# Substitutions in a minibinder against a BrnT family toxin

The target is a BrnT family toxin from Pseudomonadota.

Target sequence: MEISFDPDKSERNEIERGLSFTLVEEMDWTAIIIEEDIRKEYGERRYEVLGMIEDRLHVVVFTPRGDRIHVISLRKANLREVKRYDENT

Starting binder sequence: MTADEKLAVFLADVHRAKRLGKVKGIEELIERWRQEVAVPGPKLADYYTIIIVMLKQVLSAAKRAQ

Co-folded model of the target and the binder:
Amino acid sequence: MEISFDPDKSERNEIERGLSFTLVEEMDWTAIIIEEDIRKEYGERRYEVLGMIEDRLHVVVFTPRGDRIHVISLRKANLREVKRYDENT
Amino acid sequence: MTADEKLAVFLADVHRAKRLGKVKGIEELIERWRQEVAVPGPKLADYYTIIIVMLKQVLSAAKRAQ
Repeated sequence: MEISFDPDKSERNEIERGLSFTLVEEMDWTAIIIEEDIRKEYGERRYEVLGMIEDRLHVVVFTPRGDRIHVISLRKANLREVKRYDENT
Repeated sequence: MTADEKLAVFLADVHRAKRLGKVKGIEELIERWRQEVAVPGPKLADYYTIIIVMLKQVLSAAKRAQ
């Protein structure tokens, strides 16, 4: 898997949420829902992905950079997002 | 074709590549799409980058099965 991320953000996310950004490599990218994240003007294009890591749905925000994706955030999906994923897959 | 419509086509190609599981076929598809990433505008280039990441995951799985 071709990913990059800010190591300090990944460590903070692991402390606060129990989720290192390295887990993004474990996601089943062939069974995802993806949308461009237009909620804010970020100065770069960002994408939000719903995808399974092991047996739990997660949400990843990333921006493409070169031939890699740069991970910005990772969290577990909430119940509304699980319902949306189940209805669309 | 819009960028979103192209993404849908690309995702279908990823699904087919995963289903067929042929290492050489997956490698050829990755190379074709890398050439296309070098040409398109920024949003379509983003989608090509994402699809190449997906195909590399599919390729790794196919190699482990061989």

All structures here are modelled, and every effect on binding is a prediction rather than a measurement.

## Helix 3 and its surroundings

The first mutant of the binder is P40→A/K56→Q. P40 sits in a loop with no stable target contact, while K56, in helix 3, lies against target E2. According to the model, the pair likely diminishes binding relative to the parent sequence (the best design so far), which is retained. The mutant cannot be placed reliably on the target, so a more flexible loop and the lost positive charge both remain possible causes.

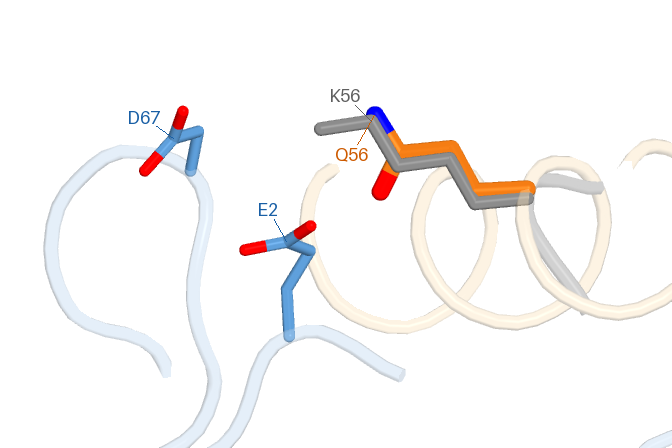
K56→Q overlaid on the parent pose near target E2 and D67, with the old side chain gray, the new one orange and target residues blue. Throughout, dashed lines are the polar contacts of just the one model drawn; the text counts only contacts that most of the models share.

In V14→D/D46→F, the helix 1 valine only grazes target T30, whereas the helix 3 aspartate forms a salt bridge with target R45, hydrogen-bonds to target Y47 and touches target P64. Introduced into this binder, the pair is a predicted setback. No dependable pose emerges. Phenylalanine can make neither of the aspartate's polar bonds, although the new charge at position 14 may also contribute.

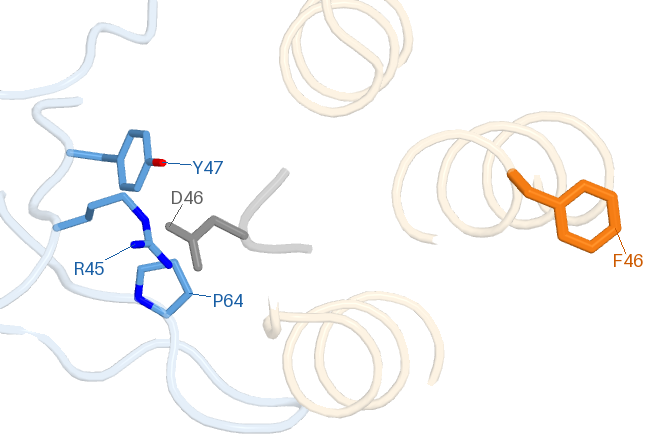
D46→F overlaid on the parent pose, with target R45, Y47 and P64.

Y47→F/V53→A alters two helix 3 residues: binder Y47 rests against the target's own Y47, and binder V53 against target M1. The computed result is probably a loss in affinity. The binding mode is uncertain, leaving open whether the missing hydroxyl or the smaller nonpolar surface at position 53 matters more.

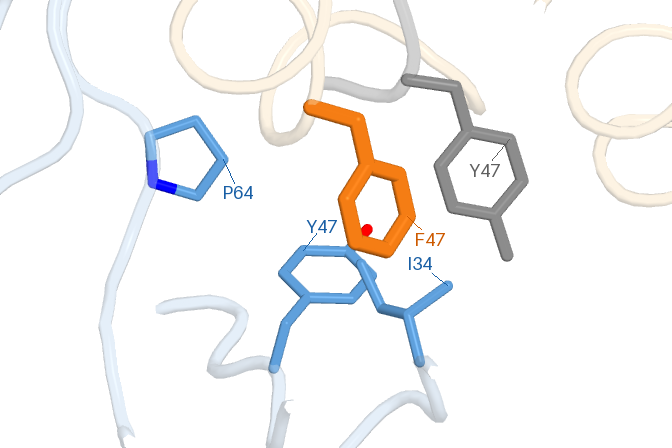
Binder Y47→F overlaid on the parent pose, with target I34, Y47 and P64.

H15→T/D46→V replaces a helix 1 histidine that hydrogen-bonds to the backbone of target T30, together with the aspartate that engages target R45 and Y47. For binding to the target, the pair is predicted to be detrimental. The model finds no convincing arrangement. Threonine may be too short to reach the backbone, and valine offers no charge to complement the arginine.

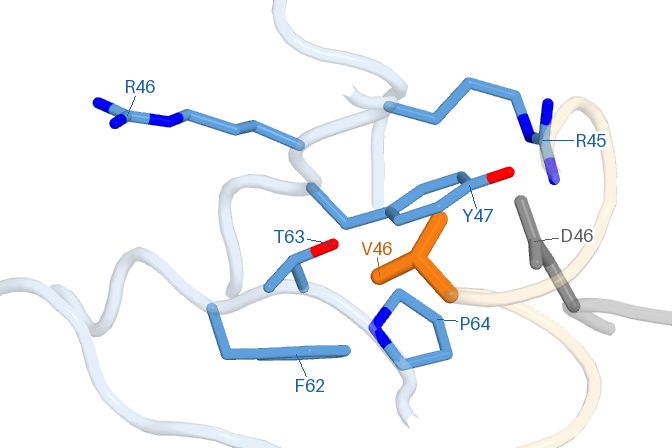
D46→V overlaid on the parent pose, with target residues including R45, Y47, F62 and P64.

Y47→F/V58→Y changes the binder tyrosine that meets target Y47 and a helix 3 valine that just brushes target T30. The model indicates that this combination likely weakens binding. Its placement is too doubtful for contacts to explain why. Both mutants containing Y47→F fare worse, but neither tests that substitution alone.

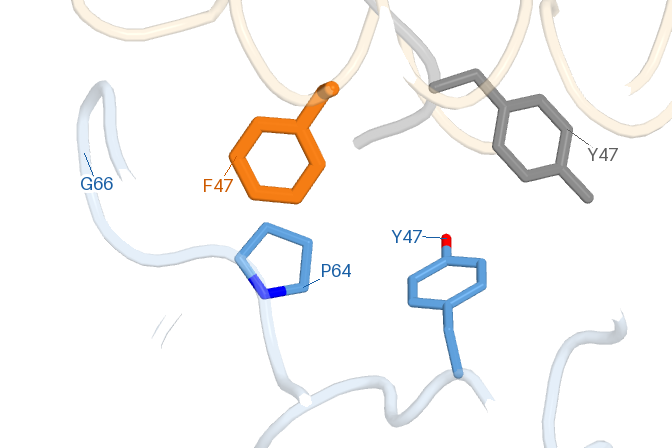
Binder Y47→F beside target Y47, P64 and G66.

D46→L/I50→L affects successive turns of helix 3, where D46 bonds to target R45 and Y47, and I50 fits against target I34 and F62. In this binder, the two leucines are an expected setback for binding, and the starting design remains the parent sequence. No clear pose is obtained. Loss of the carboxylate is a plausible cause, though leucine's different branching could also spoil the fit at position 50.

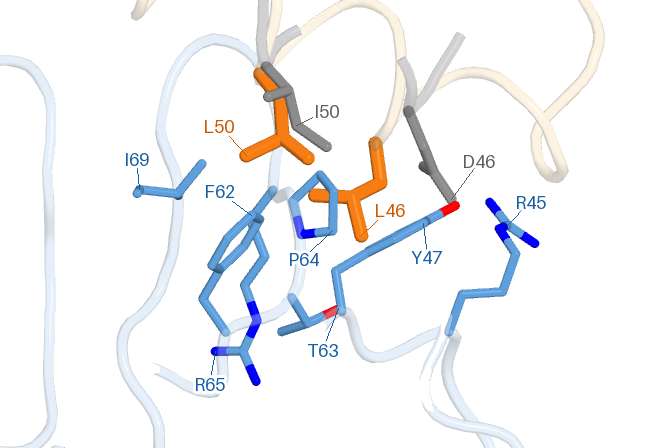
D46→L/I50→L overlaid on the parent pose, with target residues including R45, Y47, F62 and I69.

## Helices 1 and 3 along the target's strands and loops

L11→F/M54→A enlarges a helix 1 residue that has no consistent target contact and shortens a helix 3 residue that touches target W29 and I32. The prediction reads as a probable gain in affinity, and both substitutions enter the parent sequence. Binder F11 now lies against target I32 and I34, while A54 still meets target W29. Elsewhere, binder I52 reaches target D67 and binder V53 reaches target W29. Moving bulk from one helix to the other may cover this hydrophobic patch more closely, but neither substitution can be credited separately.

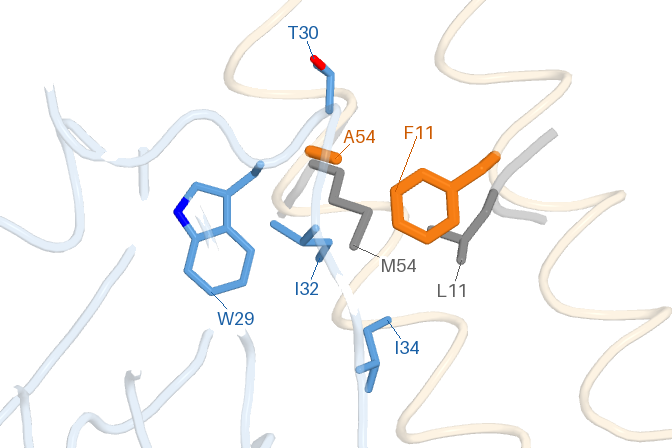
L11→F/M54→A with target W29, T30, I32 and I34.

D46→Q changes only the aspartate, which in the new parent sequence hydrogen-bonds to target Y47 and touches target P64. Its modelled effect on binding is detrimental. The binder adopts a different pose, with Q46 against target M1 and hydrogen-bonded to the backbone of target E2 and D67. This suggests that a longer, neutral amide cannot hold the site that aspartate occupies.

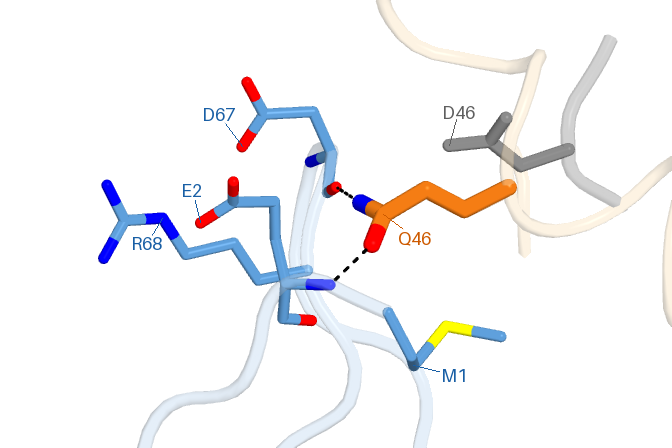
D46→Q with the parent binder overlaid on the new pose, near target M1, E2, D67 and R68.

F11→L/Q57→N removes the ring that covers target I32 and I34 and shortens a helix 3 glutamine. That glutamine touches target M1 and W29 and hydrogen-bonds to the backbone of target E25, M27 and W29. Judging by the model, the pair likely reduces binding. The complex is poorly defined. Asparagine may hold its amide too far from the target backbone, and leucine may cover less of the hydrophobic patch.

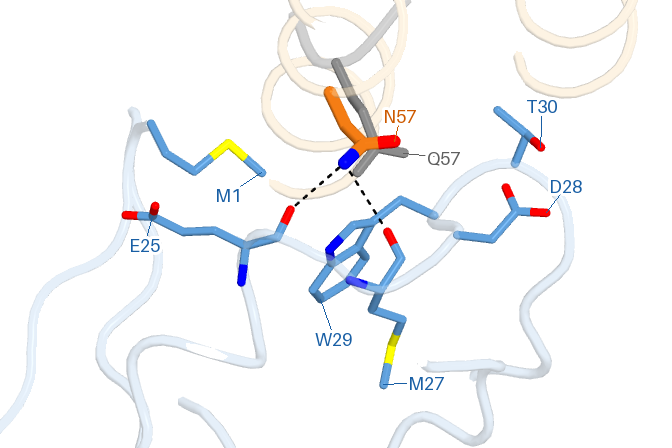
Q57→N with target residues including E25, M27 and W29.

Y47→Q/I52→E places polar side chains at two helix 3 positions that contact target Y47 and D67, respectively. Introduced together, they are a large predicted setback for binding. The model settles on no trustworthy pose. Glutamine gives up the aromatic surface, and glutamate may be repelled by target D67; either could account for the loss.

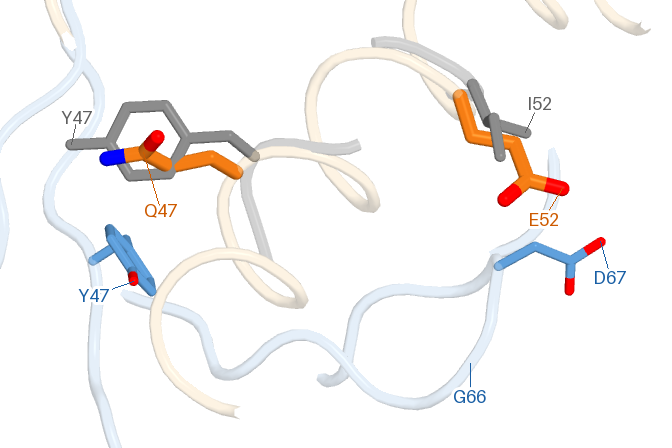
Binder Y47→Q/I52→E overlaid on the parent pose, with target Y47, G66 and D67.

I50→Q replaces the helix 3 isoleucine that nestles among target W29, I34 and F62. The calculation points to a probable large loss in affinity, and the parent sequence is again unchanged. Although the mutant has no reliable placement, the likely difficulty is that an amide surrounded by hydrophobic side chains sheds its water without gaining hydrogen bonds in return.

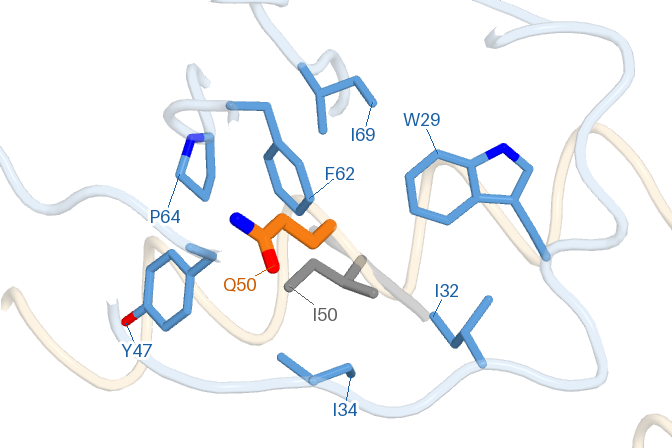
I50→Q overlaid on the parent pose, with target residues including W29, I34 and F62.

## The rim of the interface

V37→R/P40→A alters helix 2 and the following loop, where neither original residue maintains contact with the target. For binding, the pair is predicted to be strongly beneficial, and both substitutions are carried forward. Binder R37 forms a salt bridge with target D67 and a hydrogen bond to the backbone of target G66, while A40 makes no lasting contact. Binder K56 now touches target D67 and binder I52 no longer does. The hydrogen bond from binder K18 to target T30 and the contact of binder T49 with target R68 also disappear. A long, positive side chain reaching this acidic loop is an attractive explanation, but the arginine is not tested apart from the alanine.

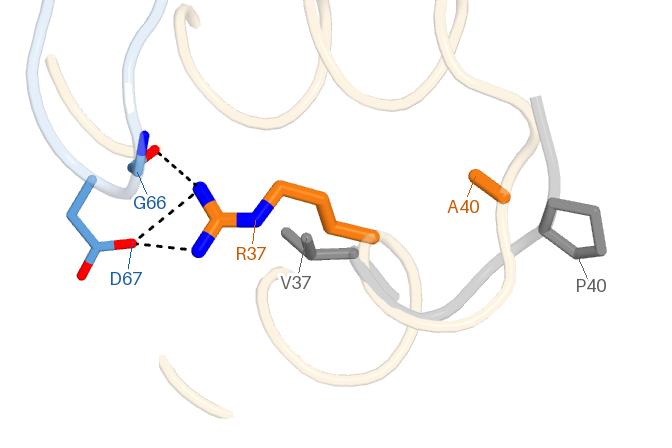
V37→R/P40→A with target G66 and D67.

L7→Y/F11→K changes helix 1, where L7 touches target I34 and F11 now rests on target T30 and I32. From the model, the pair likely diminishes binding. Binder Y7 keeps the contact with target I34 and binder K18 regains its bond to target T30, but K11 finds no steady partner. The loss probably reflects a charged side chain failing to cover the surface that phenylalanine did, though a cost from the tyrosine cannot be excluded.

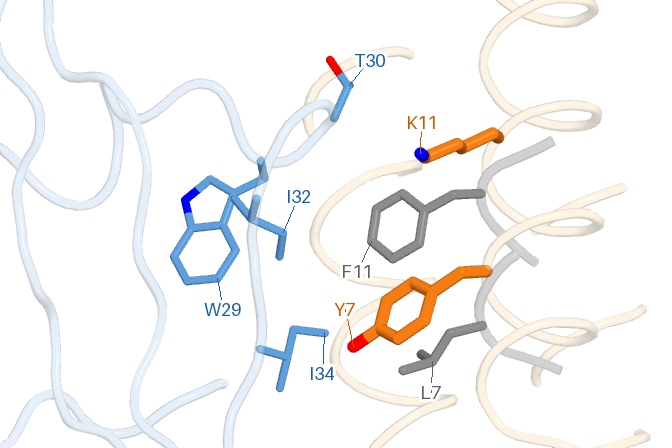
L7→Y/F11→K with target W29, T30, I32 and I34.

P42→Y/K43→W lies at the start of helix 3, where the P42 backbone hydrogen-bonds to target R45 and K43 forms a salt bridge with target E36. In this binder, the pair is a computed setback for binding. The tyrosine leans on target R45 and the tryptophan on target E36, but both polar bonds are gone. Aromatic contact appears to be a poor exchange beside these charged residues.

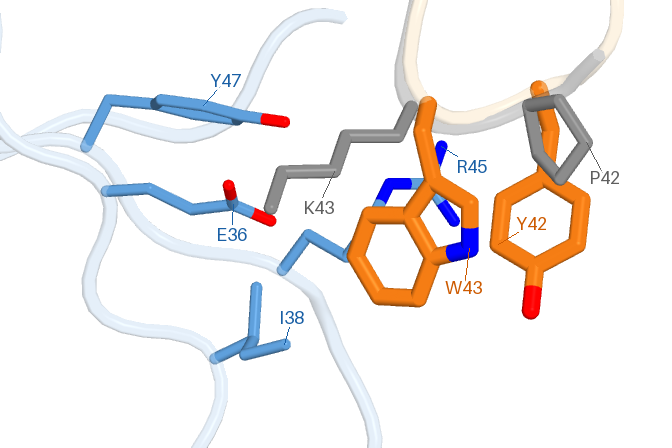
P42→Y/K43→W with target E36, I38, R45 and Y47.

## The body of helix 3

V53→Y enlarges a valine that, in the current parent sequence, touches target E2 and W29. The modelled outcome is probably a drop in affinity. The tyrosine reaches target M1, E2, I3, W29 and I69, and binder K18 bonds to target T30. However, binder F11 loses contact with target T30, and binder K56 with target E2. The ring may shift the helices from their preferred seating, so that wider local contact gives a poorer overall fit.

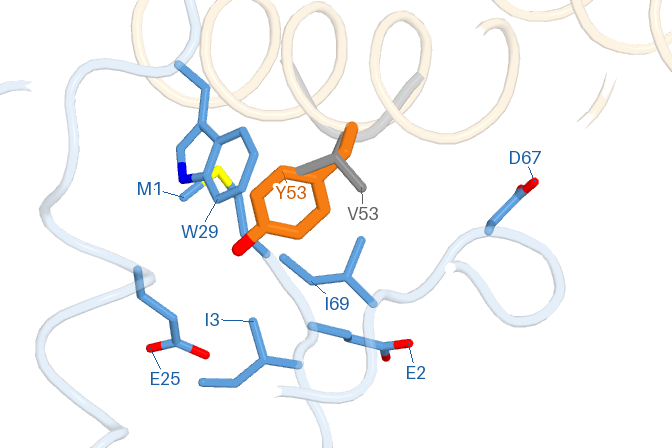
V53→Y with target residues including M1, E2, I3, W29 and I69.

D46→E adds a methylene to the acid that pairs with target R45, hydrogen-bonds to target Y47 and touches target P64. For binding to the target, it is predicted to be severely detrimental. Glutamate preserves all of those interactions, but others lapse: binder F11 with target I32, the binder P42 backbone with target R45, and binder K56 with target D67. Accommodating the longer side chain probably displaces the binder, implying that length matters here as well as charge.

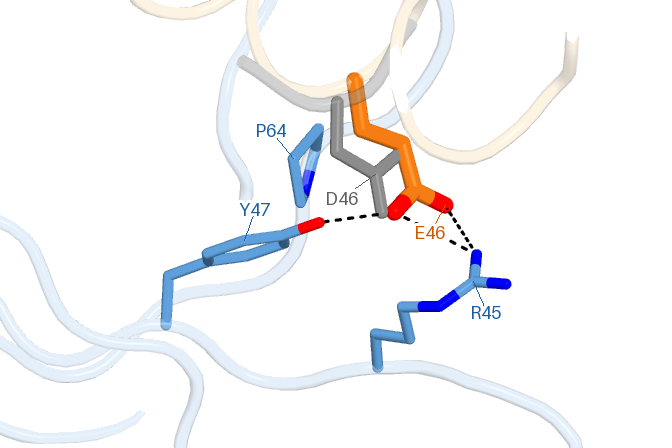
D46→E with target R45, Y47 and P64.

I51→A trims a helix 3 residue that has no persistent contact with the target. According to the model, it likely enhances binding, and it joins the parent sequence. The alanine does not engage the target either, and binder K56 loses its close packing against target D67, so the contacts do not explain the gain. Alanine's preference for helices, or altered packing within the binder, might contribute.

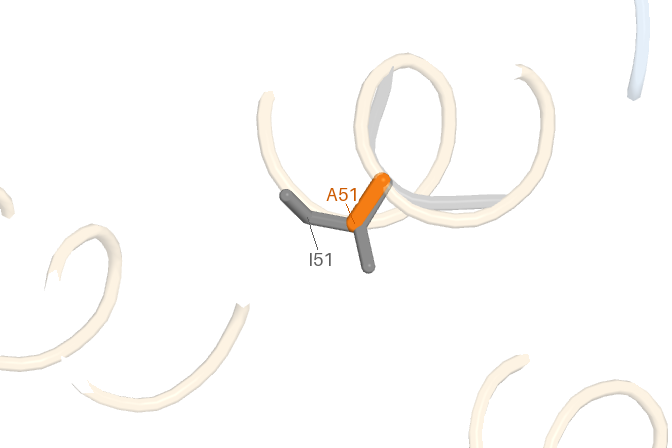
I51→A, with no target residue near enough to be drawn.

Q57→K replaces the glutamine that lies against target W29 and hydrogen-bonds to the backbone of target E25, M27 and W29. Introduced into this binder, it is a predicted setback and is not kept. Lysine still touches target W29 and bonds to the backbone of target E25, adding a salt bridge to that residue, but the other backbone bonds are lost. Binder V53 moves from target M1 to E2, and binder K56 again presses against target D67. An amide both donates and accepts hydrogen bonds, which probably suits this stretch of backbone better than an amine that only donates.

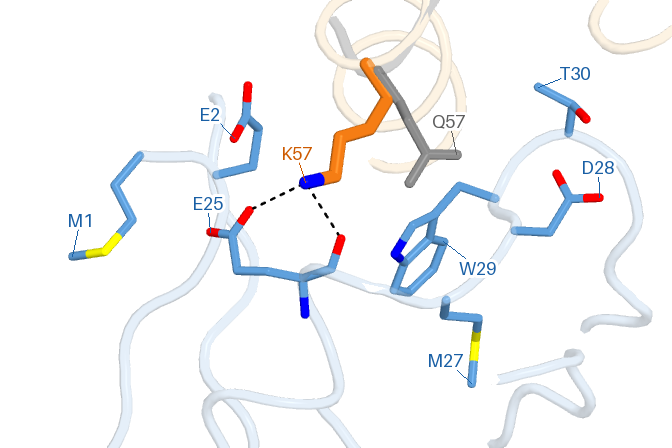
Q57→K with target residues including E25, M27 and W29.

## The whole interface

The best design carries L11→F/V37→R/P40→A/I51→A/M54→A. It is predicted to bind far better than the starting design, and its interface is modelled with confidence.

Final binder sequence: MTADEKLAVFFADVHRAKRLGKVKGIEELIERWRQERAVAGPKLADYYTIAIVALKQVLSAAKRAQ

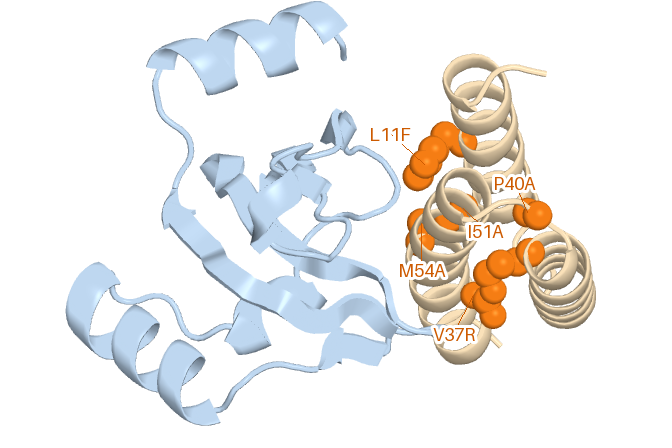
The final complex, with the target pale blue, the binder pale orange and side chains that differ from the start as orange spheres.

The predictions favor a hydrophobic center on helix 3 with a closely fitted polar residue on either side. Binder I50 supplies the nonpolar side chain against target I34, Y47 and F62. On one side, binder D46 offers a short acid to target R45 and Y47, and neither glutamine nor glutamate can stand in for it. On the other, binder Q57 presents an amide to the backbone of target E25, M27 and W29.

Around this center, the favored design has an aromatic F11 over target T30 and I32, combined with the compact V53 and A54 beside target W29. Binder Y47 meets target Y47, while binder H15 and T49 bond to the backbone of target T30 and G66, respectively. Positive side chains complement the acidic rim, with binder K43 at target E36 and binder R34, R37 and K56 around target D67. Most of these surrounding preferences rest on paired substitutions or on contacts alone and are less certain, whereas alanine at binder position 51 is favored on its own.

The predictions argue most directly against a polar residue at binder position 50, a longer side chain at 46, a bulky ring at 53 and lysine at 57. More tentatively, they disfavor lysine at 11, an acid at 52 near target D67, and aromatic residues that displace the polar bonds at 42 and 43.